# Changing a minibinder against an actinomycete DUF3224 protein

How can a small protein grip a surface that mixes oily and charged groups? The site on this target, a DUF3224 domain-containing protein from Actinomycetes, consists largely of β-strands bearing aromatic and aliphatic side chains, with acidic residues scattered around them. Covering nonpolar surface can repay a binder, but stripping water from a charge is costly unless a partner takes its place.

Target sequence: MTDVMASGRFDIDIAPADALLAGTGRFDFTKRWTGGIEGTSAGVMLSAGDPASGTAGYVAIEVFEGSIDGRTGTIAFQQLGSMADGAEALRYEVIPGSGTGDLTTVTGELVLDAAHGDHTVMVRLRLT

Starting binder, 74 residues: MRQEVDFDDIGEAALFAFPLYRQTGGNAEGLVRLRNPTPADRRRLRRAVRVLRRVARRKGARRFRIRYEFIDDD

All structures and binding outcomes here came from computation, and none was measured. A script chose the changes, and each mutant was built on and compared with the running best.

## E12D, L20F and R63Y

The mutant combining E12D, L20F and R63Y underperformed in silico. In the binder's first helix, Asp12 grazed the target much as Glu12 had, while Phe20 only brushed target Ile14, against which Leu20 had rested. In a loop, Tyr63 lost the arginine's faint contact with target Gly117. No one change could be blamed.

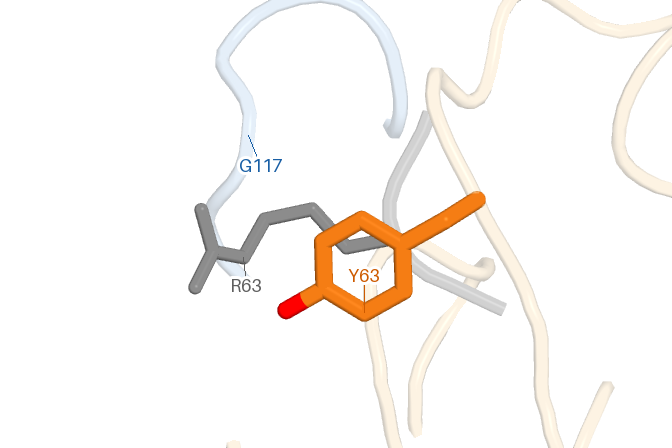
R63Y near target Gly117, with the old side chain gray, the new one orange and target residues blue. Each close-up shows one of several predicted models, with close polar atoms joined by dashes; only those that persist from model to model count as bonds in the text.

## R44N

R44N was predicted to be strongly deleterious. Arg44, in the binder's second helix, had formed a salt bridge with target Asp50, and without it no reliable complex emerged. Asparagine, shorter and neutral, presumably could not replace that pairing.

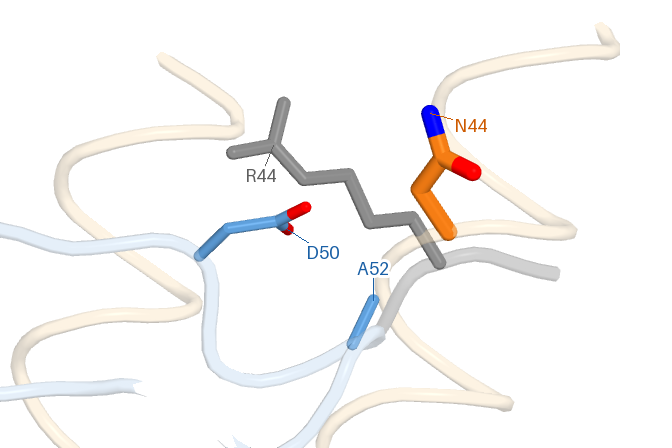
R44N with target Asp50 and Ala52.

## E12V, A14R and P19T

Together, E12V, A14R and P19T had a negative predicted effect. All lay in the first helix. Val12 settled against target Phe27, Thr19 kept the proline's contacts with target Phe27 and Met45, and Arg14 bonded to target Asp50 and the Gly49 backbone. Binder Phe7, Leu15 and Phe18 each lost a contact, which may have offset the gains.

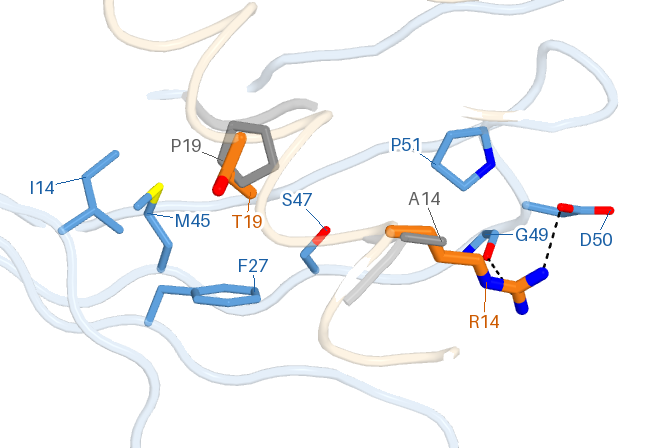
P19T and A14R with target residues including Phe27, Met45, Gly49, Asp50 and Pro51.

## K59I

The K59I mutant was expected to be a weaker binder. Lys59, in the second helix, had lain against target Glu88, whereas isoleucine only skimmed it and target Ala114. A long, positive side chain probably suited this acidic neighbor better.

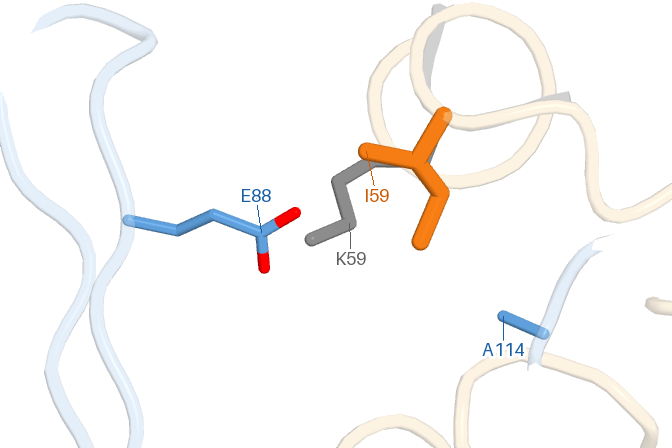
K59I with target Glu88 and Ala114.

## M1H, A17V and G25A

With M1H, A17V and G25A, the mutant outperformed the starting design in silico. At the binder's N-terminus, His1 touched target Asp11 and Ile12 more lightly than methionine had. Val17, in the first helix, just reached target Pro51, and Ala25, in the following loop, met target Asp113. Small additions of nonpolar surface may have helped, though the credit could not be divided. All three changes were carried forward.

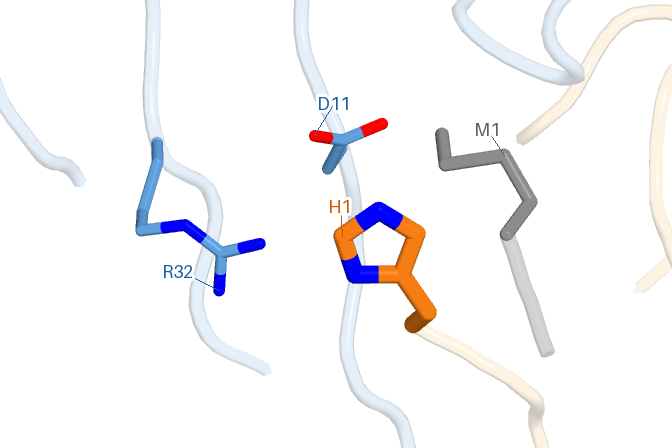
M1H with target Asp11 and Arg32, the old binder laid onto the new pose.

## V5D, F16Y and Q23I

V5D, F16Y and Q23I were computed to be highly unfavorable as a set, and the binder's placement became uncertain. Val5, in its first strand, had touched target Pro16. In the first helix, Phe16 had covered target Ile14 and Phe27, and Gln23 had hydrogen-bonded to target Lys31 and Gln79. The set put polar groups at nonpolar contacts and removed a hydrogen-bonding amide, and any of these could have mattered.

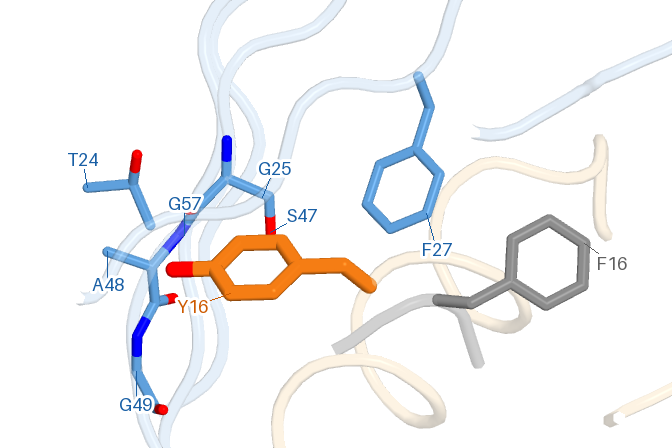
F16Y laid onto the earlier design's pose, with target residues including Phe27, Ser47 and Ala48.

## F7V, Y21F and R44Q

Combining F7V, Y21F and R44Q had a strongly negative predicted effect, with no dependable docking. The changes shrank a strand residue lying against target Pro16 and Phe27, removed a first-helix hydroxyl near target Glu88, and eliminated the salt bridge to target Asp50. The last echoed R44N, though it was not isolated here.

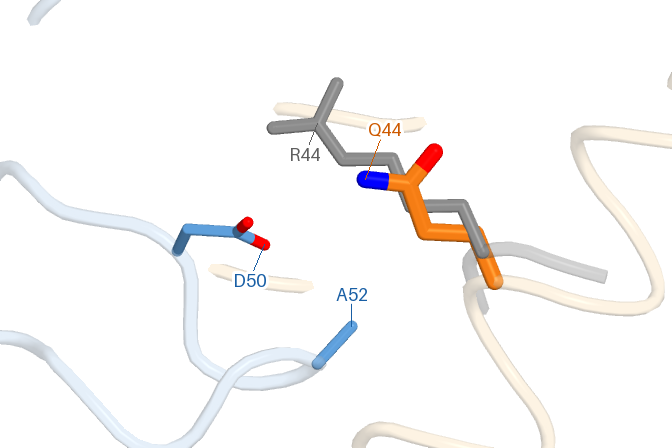
R44Q with target Asp50 and Ala52.

## E12Y

E12Y underperformed badly in silico. Binder Glu12 had only grazed target Ala17, Ala19 and Phe27, yet the mutant yielded no trustworthy complex. The ring may have been too bulky, but those faint contacts did not explain the result.

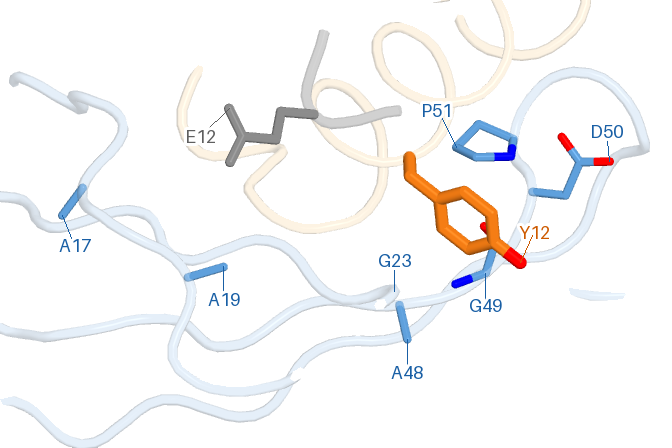
E12Y laid onto the earlier design's pose, with target residues including Ala17, Ala19 and Asp50.

## R22M

R22M was predicted to be beneficial. Arg22, in the first helix, had rested against target Tyr58, Glu88 and Leu90 and formed a salt bridge with that glutamate. Methionine kept these neighbors without the bridge, and binder Gln23 regained a hydrogen bond to target Tyr58. A flexible nonpolar chain probably suited this partly oily spot better than a charge did. Met22 joined the running best.

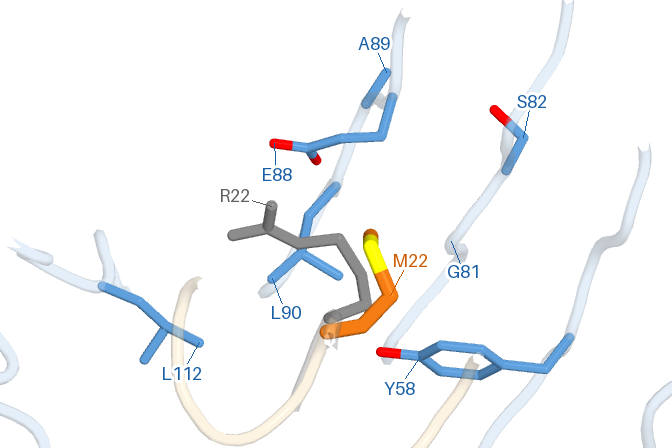
R22M with target residues including Tyr58, Glu88 and Leu90.

## A14R

On its own, A14R was expected to give a much weaker binder. Ala14, in the first helix, had lightly touched target Pro51. Arginine again formed a salt bridge with target Asp50 and a hydrogen bond to the Gly49 backbone, but binder Leu15 lost target Pro51. The new bonds may not have repaid the cost of accommodating a large charged group.

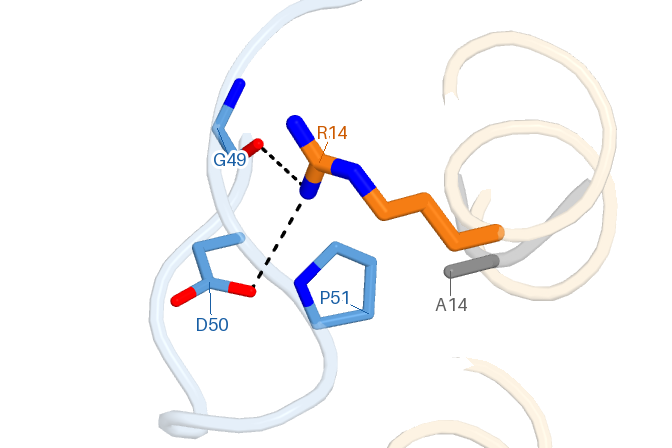
A14R with target Gly49, Asp50 and Pro51.

## A25Q

The predicted effect of A25Q was sharply negative. The binder's loop alanine had by then nestled against target Leu112 and Ala114, and glutamine left the binding mode unresolved. The space there probably suited a methyl group better than a long polar chain.

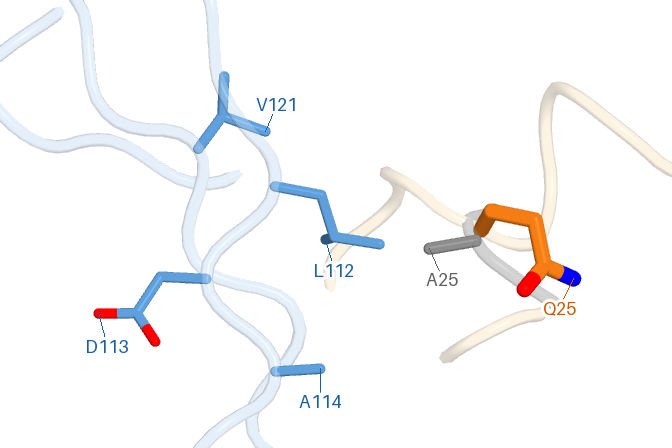
A25Q with target Leu112, Asp113, Ala114 and Val121.

## R58Y

R58Y was computed to be unfavorable. From the second helix, Arg58 had hydrogen-bonded to the backbone of target Gly86, which tyrosine merely brushed. A rigid ring was probably less able to aim a donor at that loop.

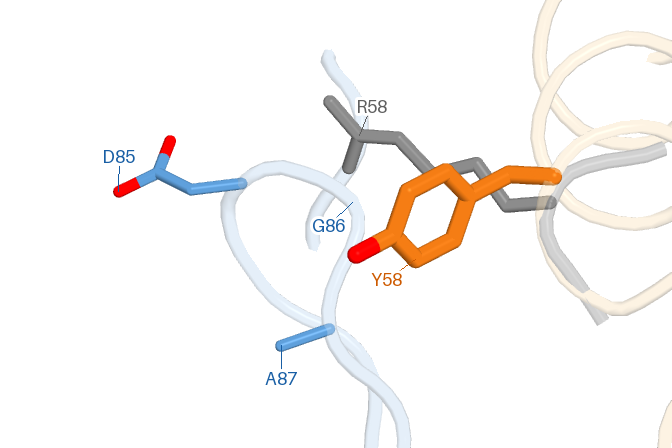
R58Y with target Asp85, Gly86 and Ala87.

## A48R

A48R was predicted to be severely deleterious. Ala48, in the second helix, had sat against target Pro51 and Ala52. Arginine gained a salt bridge with target Asp50 but gave up Pro51, while binder Arg47 lost its hydrogen bond to the target Ala52 backbone. The extra bulk apparently disturbed a close fit.

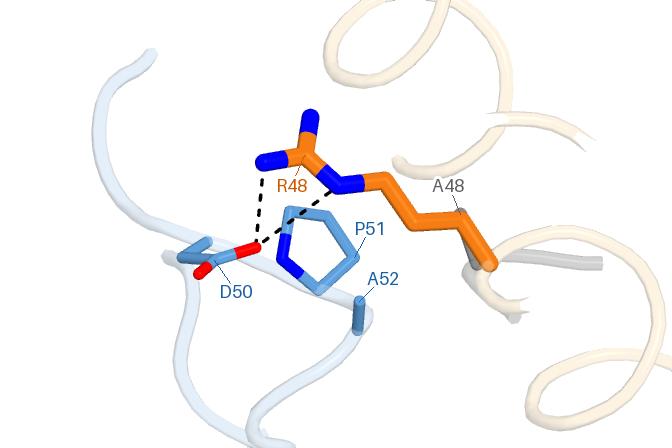
A48R with target Asp50, Pro51 and Ala52.

## Y21R

The Y21R mutant underperformed the running best in silico. In the first helix, the tyrosine's hydrogen bond to target Glu88 became a salt bridge, but the bridge that binder Lys59 had by then formed with that glutamate disappeared. The two positive side chains may have competed for one partner.

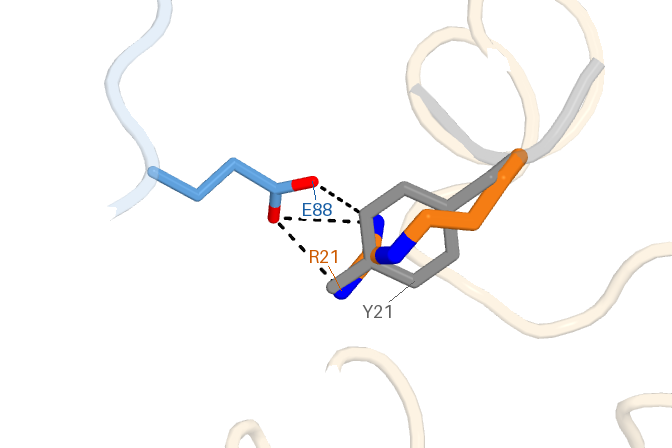
Y21R with target Glu88.

## L15H

L15H was computed to be very unfavorable. Leu15, in the first helix, had spanned target Phe27, Ser47, Ala48, Gly49 and Pro51. Histidine touched only target Thr24 and Phe27, and the binder moved, loosening its first strand's contacts. A flat, polar ring seemed a poor substitute for leucine's branched hydrocarbon.

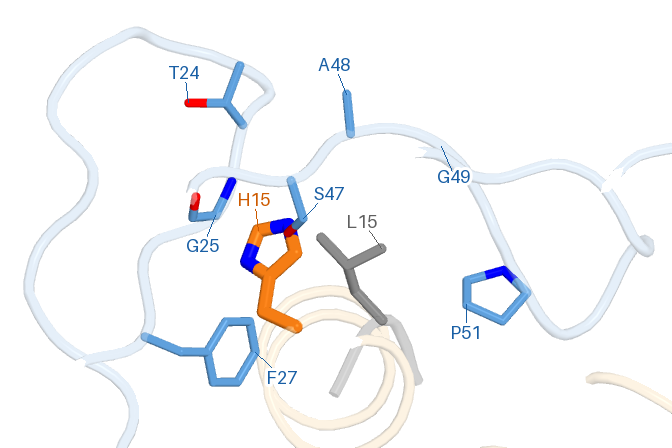
L15H with target residues including Phe27, Ser47, Ala48, Gly49 and Pro51.

## P19L

The P19L mutant was expected to be a stronger binder. Leucine kept the proline's contacts with target Phe27 and Met45 and extended to target Ser47 and Tyr58. It probably filled the space more completely, and restoring a backbone NH may also have steadied the first helix. Leu19 was carried forward.

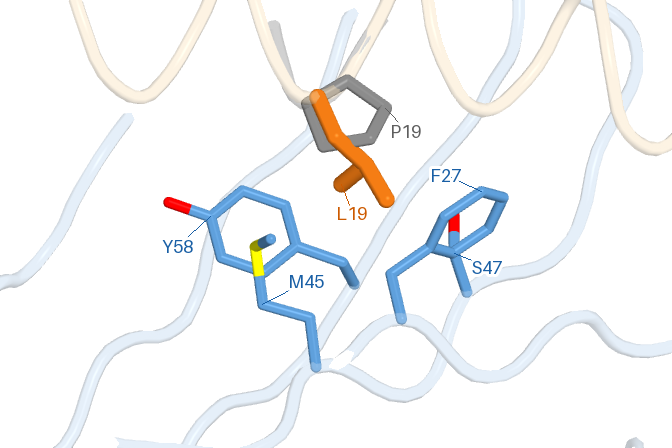
P19L with target Phe27, Met45, Ser47 and Tyr58.

## Q3L

Q3L was predicted to be roughly neutral. In the binder's first strand, leucine stayed against target Asp13 but lost the glutamine's contact and backbone hydrogen bond with target Ile14. That bond was perhaps dispensable, or offset by new contacts with target Met83 elsewhere. The running best kept Gln3.

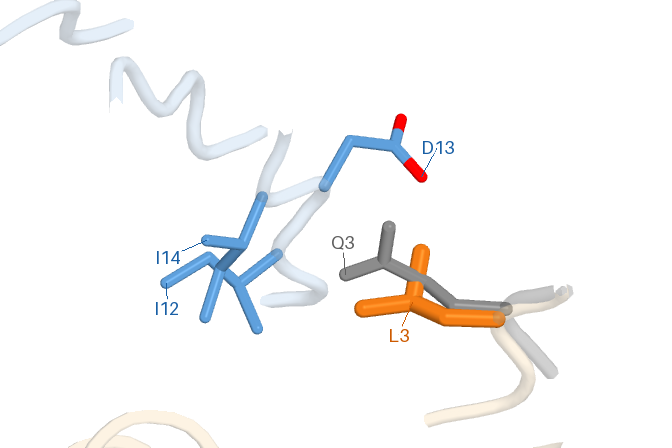
Q3L with target Ile12, Asp13 and Ile14.

## D74N

D74N performed about as well as the running best in silico. Neither residue at the binder's C-terminus made lasting contact with the target, so the lost charge probably mattered little. The change was not kept.

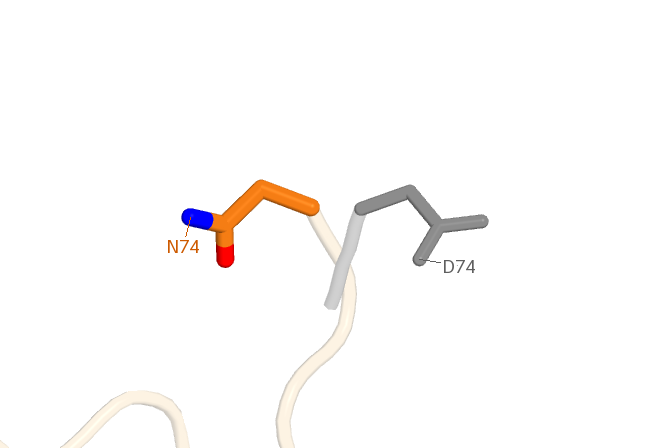
D74N, with no target residue close enough to be drawn.

## L19Y, L20M and K59R

The mutant carrying L19Y, L20M and K59R was expected to be a far weaker binder. Met20 and Arg59 preserved their predecessors' contacts. Tyr19 left target Phe27 and Ser47 for Ile14 and Phe29, and binder Gln23 lost target Met45. An oversized ring at position 19 was a plausible cause, but it was never tested alone.

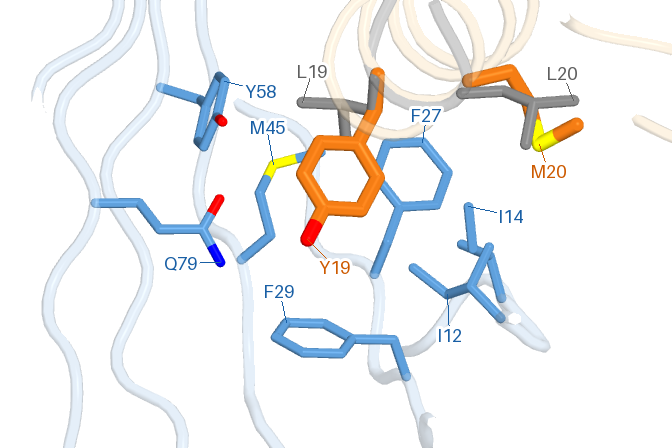
L19Y and L20M with target residues including Ile14, Phe27, Phe29, Met45 and Tyr58.

## The final design

The best design overall carried M1H, A17V, G25A, R22M and P19L. It far outperformed the starting design in silico, and its interface was predicted with confidence.

Final sequence: HRQEVDFDDIGEAALFVFLLYMQTAGNAEGLVRLRNPTPADRRRLRRAVRVLRRVARRKGARRFRIRYEFIDDD

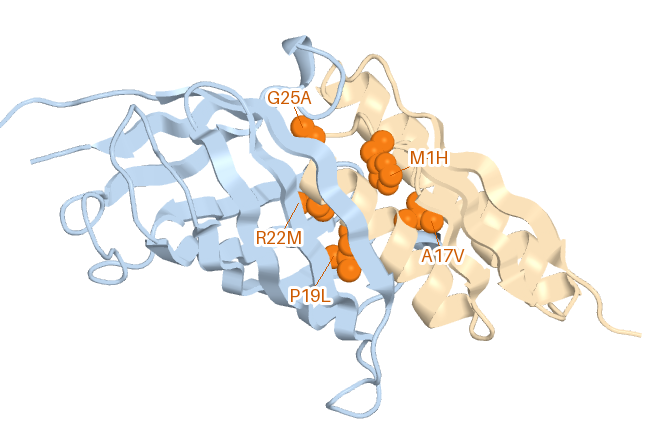
The final complex, with the target pale blue, the binder pale orange and side chains that differ from the start as orange spheres.

## What this target wants from a binder

The predictions favored a nonpolar face on the binder's first helix, with leucine at 15 and 19 over target Phe27 and its neighbors, and methionine at 22 against target Tyr58. Binder Phe7, Phe16 and Phe18 extended this surface, and Gln23 hydrogen-bonded to target Lys31, Tyr58 and Gln79, although none of these was changed alone.

Around that core, the predictions favored long, positive side chains on the second helix: Arg44 for target Asp50, Arg58 for the target Gly86 backbone and Lys59 for target Glu88. They also preferred binder Tyr21 to arginine beside that glutamate. Binder positions 3 and 74 tolerated the changes tried.

The computed results argued for keeping alanine at binder positions 14, 25 and 48, and against tyrosine at 12 or histidine at 15. They also discouraged adding salt bridges for their own sake: arginines at 14, 21 and 48 each made one yet weakened predicted binding, while trading the bridge at 22 for a nonpolar side chain strengthened it.